User: My starting design is a nanobody against arylmalonate decarboxylase from Alphaproteobacteria. How does it sit on the target?

Target: MRSETLAAAQRAGLTDLEGMPRLGVLVPPANPTVEPELARLLLPAGKLYAARFPVMPDTTLDERNARYIDLYGPTLGQMAGLSLNAAVVGLTGPSYRLLPDGDRALSERLGTEAMKVATASHAIGCLLEALGVRRLALVSPYQKALTAQAVAYWEAAGHDVVQVVSLSETFRAYEMGTADVQRGLDGISGEAQAVVISGTGLLTLPAILAARQAGSVPVLSSNIACAWWLRRAAGVRVSAPVLEAVLPEVA

Starting nanobody: EVQLVESGGRLVRTGGSLRLSCAASGFTFSKYIMGWFRQAPGKEREVVAAIVRSGVYTWHADFVKGRFTISRDNAKNTVYLQMNSLKPEDTAVYYCAAGEYLYADGGLPEAYWGQGTQVTVSS

Model: It lies mainly along the target helix running from K144 to A156. Every structure and every effect on binding here is a computed prediction, not a measurement. Numbering is sequential along each chain, with no antibody scheme.

In the binder's CDR2, V52, Y57 and W59 rest on that helix, while R53 and S54 hydrogen-bond to target E155. I33 in CDR1 meets target A152. In CDR3, Y101, L102 and A104 between them reach target D62, Y96, R97 and Q149. Framework K65 forms a salt bridge with target E169 but also sits near the like-charged K144.

User: True or false: relative to the starting design, Y101G would favor binding.

Model: True, and the predicted gain is large. Binder Y101 lies against target Y96, R97 and Q149, whereas glycine only grazes L99. Elsewhere, binder R53 gains a hydrogen bond to the backbone of target A152, and binder L102 settles against target A148. Removing the ring, or adding glycine's backbone freedom, may let the loops seat better on the helix. This variant becomes the incumbent, the design on which further mutations are made.

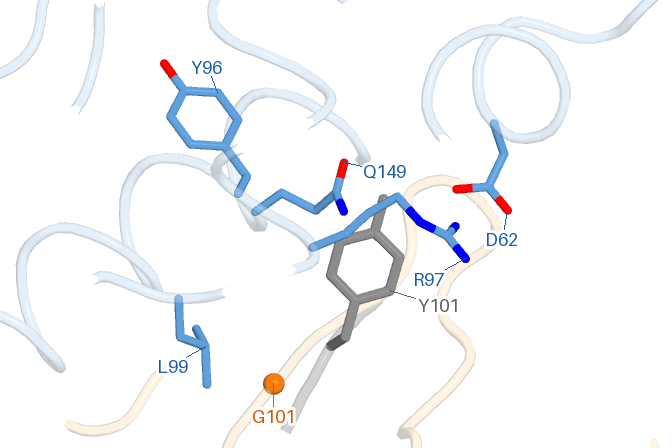
Y101G near target Y96, R97, L99 and Q149, with the old side chain gray, the new one orange and target residues blue. These views use one predicted model apiece and draw its polar contacts as dashes; the text follows the consensus of the predictions, so the two can differ.

User: Would you keep the R53A variant or drop it?

Model: Drop it; predicted binding falls far below the incumbent's. In CDR2, R53 leans on target E155 and A156, forms a salt bridge with E155 and hydrogen-bonds to the backbone of A152. Alanine retains only the bond from its own backbone to E155. A new contact between binder A104 and target L61 apparently cannot replace a long, positive side chain beside that glutamate.

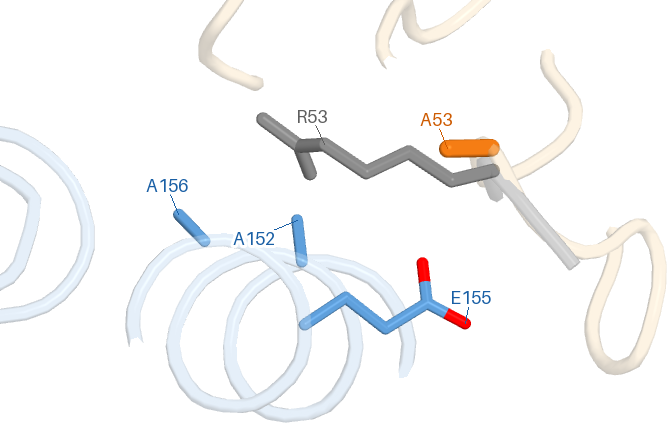
R53A with target A152, E155 and A156.

User: With Y57V, would the binder hold the target more firmly?

Model: No, it is predicted to hold less firmly than the incumbent. The CDR2 tyrosine spans target K144, T147, A148, V151 and V164, while valine reaches just A148 and V164. Binder V56 gains contact with V164, but binder W59 loses target K144. Valine is nonpolar, yet seems too small to cover this patch, so Y57 stays.

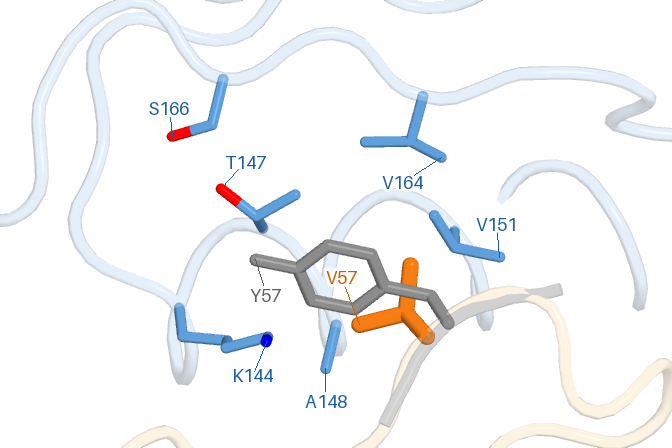
Y57V among target K144, T147, A148, V151 and V164.

User: True or false: relative to the incumbent, A104N would favor binding.

Model: False; it is predicted to disfavor binding strongly. This CDR3 alanine sits against target D62. Asparagine keeps that contact and adds a hydrogen bond to target Q149, so the contacts alone don't explain the loss. One possibility is that fitting a larger polar group here, and stripping away its water, costs more than the bond repays.

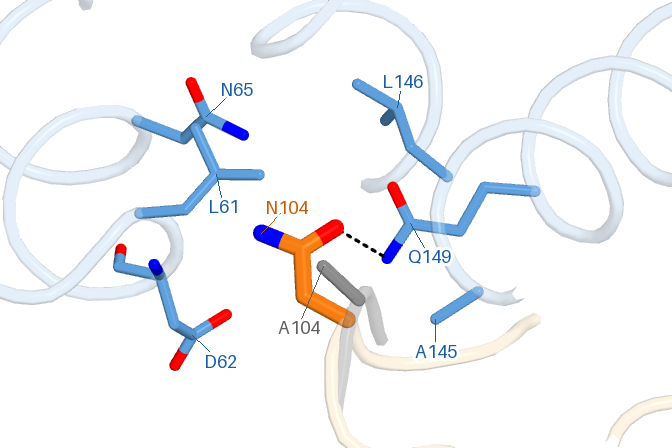
A104N with target D62, L146 and Q149.

User: Would you keep or drop E100K?

Model: Either way; modelled binding hardly shifts. Glutamate and lysine at this CDR3 position both just brush target L99, which suggests that the sign of the charge matters little here. Binder R53 loses its hydrogen bond to the backbone of target A152 at no evident cost. The incumbent retains E100.

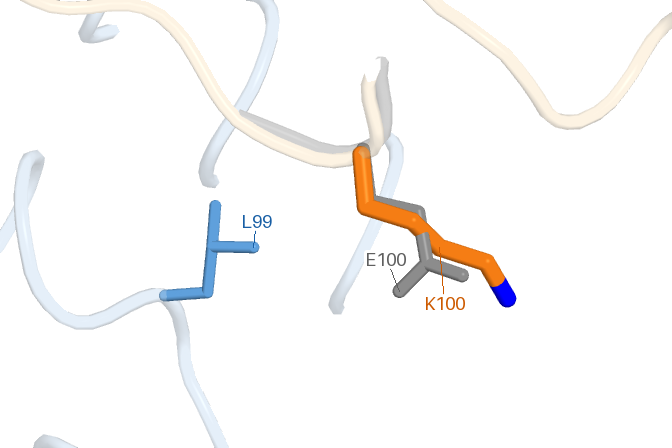
E100K beside target L99.

User: Would Y103F give the binder a firmer hold?

Model: No, the expected hold is about as firm as the incumbent's. Both rings at this CDR3 position rest against target R97. Phenylalanine lacks only the hydroxyl of tyrosine, so that group appears to contribute little. The mutation is not carried forward.

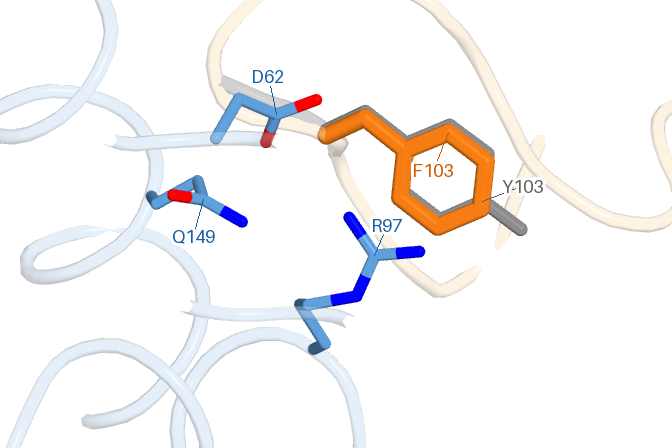
Y103F with target D62, R97 and Q149.

User: True or false: Y103S would favor binding compared with the incumbent.

Model: False; predicted binding is essentially unaffected. Serine gives up the ring's contact with target R97 and only skims Q149. Since tyrosine, phenylalanine and serine all fare alike, the contact with R97 looks dispensable. A residue can sit at the interface without doing much to hold it together. Y103 remains.

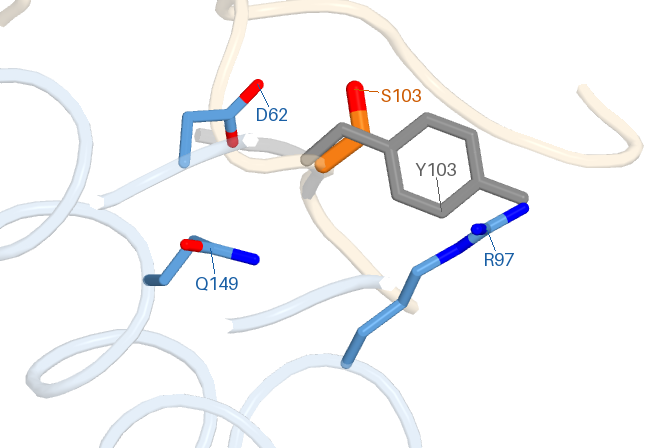
Y103S with target D62, R97 and Q149.

User: Is V56Y one to keep or to drop?

Model: Drop it; computed binding suffers badly. In the incumbent, this CDR2 valine lightly touches target V151, V161, V162 and V164. With tyrosine, the binder cannot be placed reliably on the target, so there are no new contacts to interpret. The ring may be too bulky, since light contact need not mean there is room to spare.

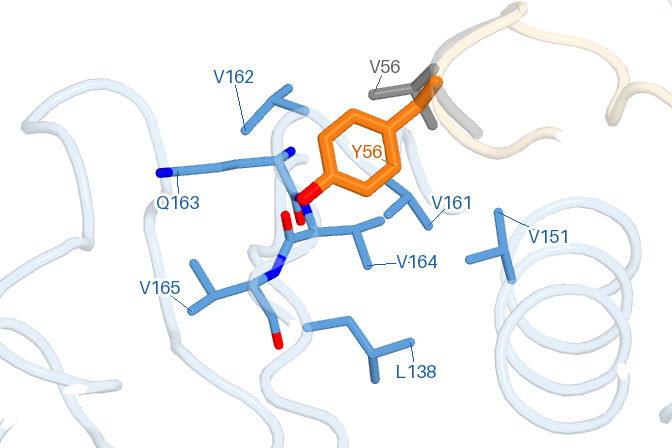
V56Y laid onto the incumbent's pose, near target V151, V161, V162 and V164.

User: Would the binder grip more firmly with E100D?

Model: No, the predicted grip is much weaker than the incumbent's. Aspartate grazes target L99 just as glutamate does, so the contacts offer no explanation. Because lysine is tolerated here, the shorter side chain might be disturbing the shape of CDR3 by holding its charge close to the backbone, but that is conjecture.

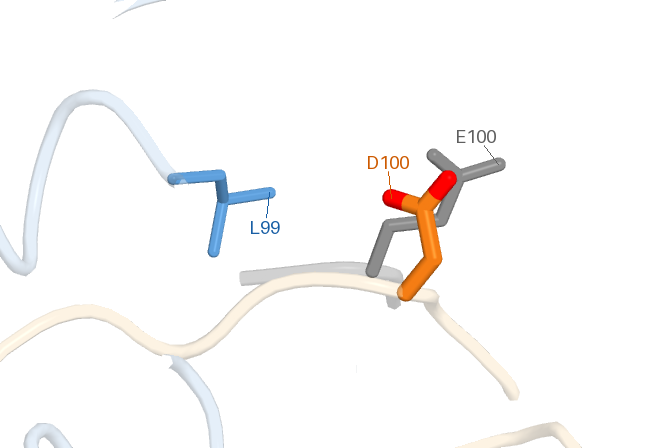
E100D beside target L99.

User: True or false: Y57N would improve on the incumbent's binding.

Model: False; the prediction is a large loss. Tyrosine's coverage of target K144, T147, A148, V151 and V164 gives way to a complex with no trustworthy arrangement. Asparagine is both smaller and more polar, which probably makes it a poor partner for the carbon-rich surface those residues present.

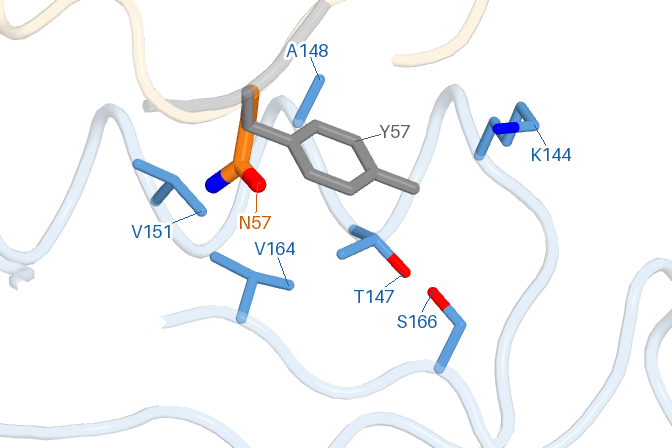
Y57N laid onto the incumbent's pose, among target K144, T147, A148, V151 and V164.

User: Would you keep the Y57W variant or drop it?

Model: Drop it; modelled binding is far worse than the incumbent's. Tryptophan still covers target K144, T147, A148 and V164, and it adds a hydrogen bond to the backbone of K144. Binder V56 also gains contact with V164, but position 57 no longer rests on target V151. Valine misses V151 too, hinting that tyrosine's particular shape matters, although the contacts don't fully account for so large a drop.

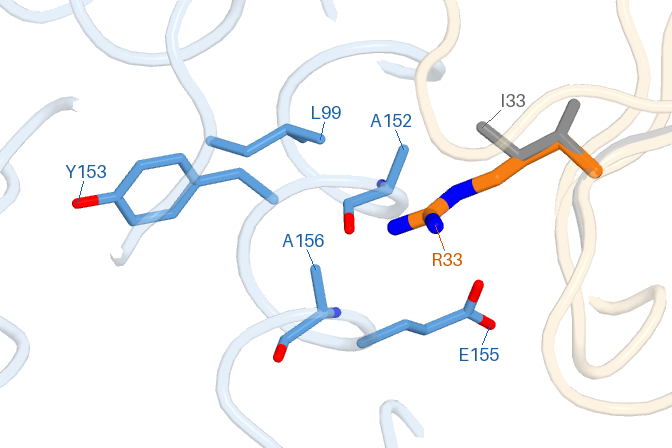
I33R laid onto the incumbent's pose, near target A152, Y153, E155 and A156.

User: With G99A, would the binder hold on more firmly?

Model: Before G99A comes a correction: the I33R variant belongs ahead of Y57W, and it is compared with the same incumbent. With I33R, the binder is predicted to hold far less firmly. This CDR1 isoleucine rests on target A152, while the arginine variant has no dependable placement. A long, charged side chain probably suits that small nonpolar spot poorly. Neither I33R nor Y57W is carried forward.

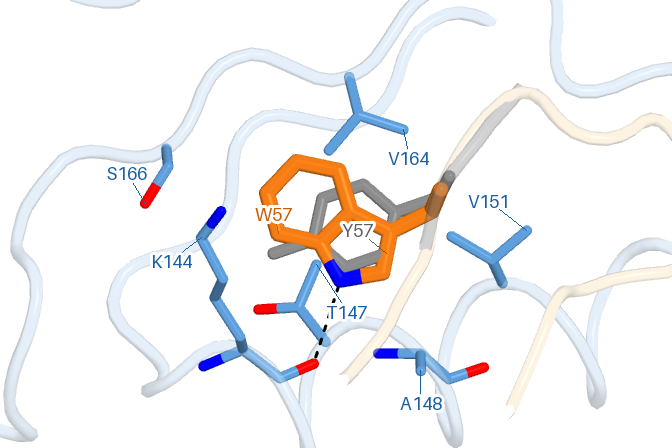
Y57W among target K144, T147, A148, V151 and V164.

User: True or false: relative to the incumbent, G99A would favor binding.

Model: True; predicted binding improves. Neither residue at this CDR3 position makes steady contact with the target, and binder R53 loses its hydrogen bond to the backbone of target A152, so the contacts don't explain the gain. Alanine restricts the backbone more than glycine and may steady the loop. The incumbent is now Y101G+G99A.

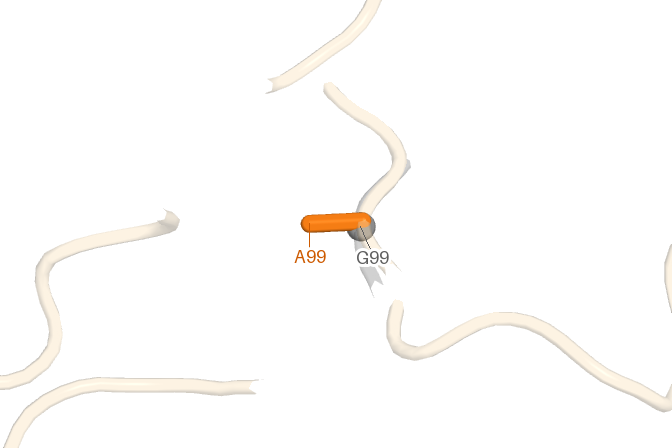
G99A, with no target residue close enough to be drawn.

User: Would you keep or drop L102D?

Model: Drop it; expected binding falls sharply against the incumbent. This CDR3 leucine nestles against target A148 and Q149, and its backbone hydrogen-bonds to Q149. Aspartate leaves the binder's position unresolved. It likely forfeits the nonpolar contact while pressing a charge against the helix.

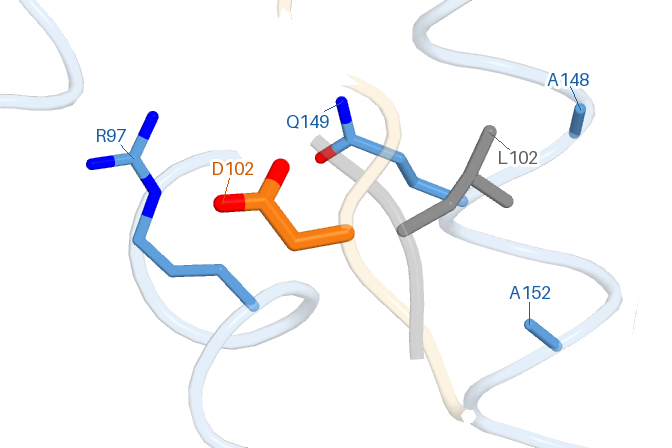
L102D with target R97, A148, Q149 and A152.

User: Would I33F make the binder hold more firmly?

Model: No, it is computed to hold far less firmly than the incumbent. Isoleucine contacts target A152, whereas phenylalanine, like arginine, yields no convincing bound arrangement. Being nonpolar seems insufficient here: both replacements are larger than isoleucine, which suggests that space is tight.

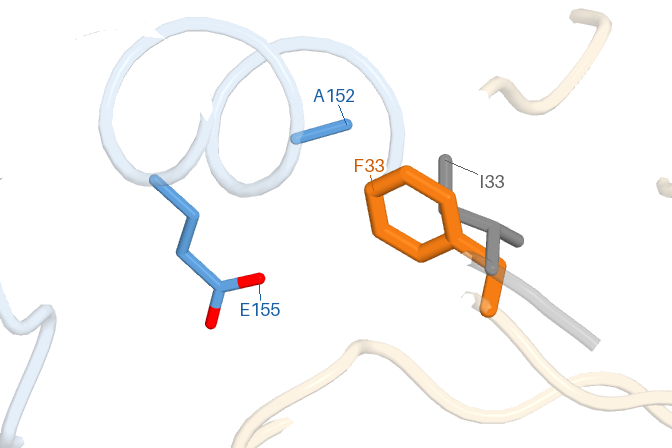
I33F with target A152 and E155.

User: Which design comes out best overall?

Model: Y101G+G99A does, with a confidently modelled interface and far better predicted binding than the start.

Its sequence: EVQLVESGGRLVRTGGSLRLSCAASGFTFSKYIMGWFRQAPGKEREVVAAIVRSGVYTWHADFVKGRFTISRDNAKNTVYLQMNSLKPEDTAVYYCAAAEGLYADGGLPEAYWGQGTQVTVSS

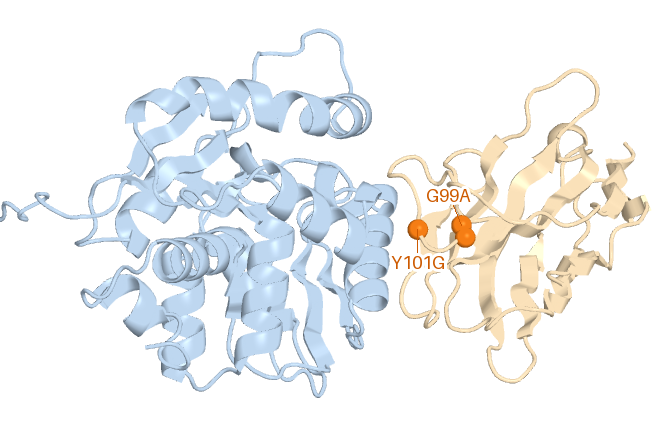
The whole final complex, with the target pale blue, the binder pale orange and the side chains that differ from the start as orange spheres.

User: What does this target want from a binder?

Model: The predictions favor a close fit along the target helix from K144 to A156. On the binder, that means tyrosine at 57 across target A148, V151 and V164, a moderately sized aliphatic residue such as I33 against A152, and a nonpolar one such as L102 against A148 and Q149. They also favor the long, positive R53 beside target E155. Binder V52, S54 and W59 contact the helix too, though no variant tests them.

In CDR3, the predictions prefer small residues: alanine at 99, glycine at 101 and alanine at 104. Position 103 tolerates a ring or serine, and 100 accepts glutamate or lysine but not aspartate. They disfavor extra bulk at 33 and 56, charge at 33 and 102, and trimming R53 or Y57. An added hydrogen bond, as with A104N or Y57W, is not enough by itself to improve predicted binding.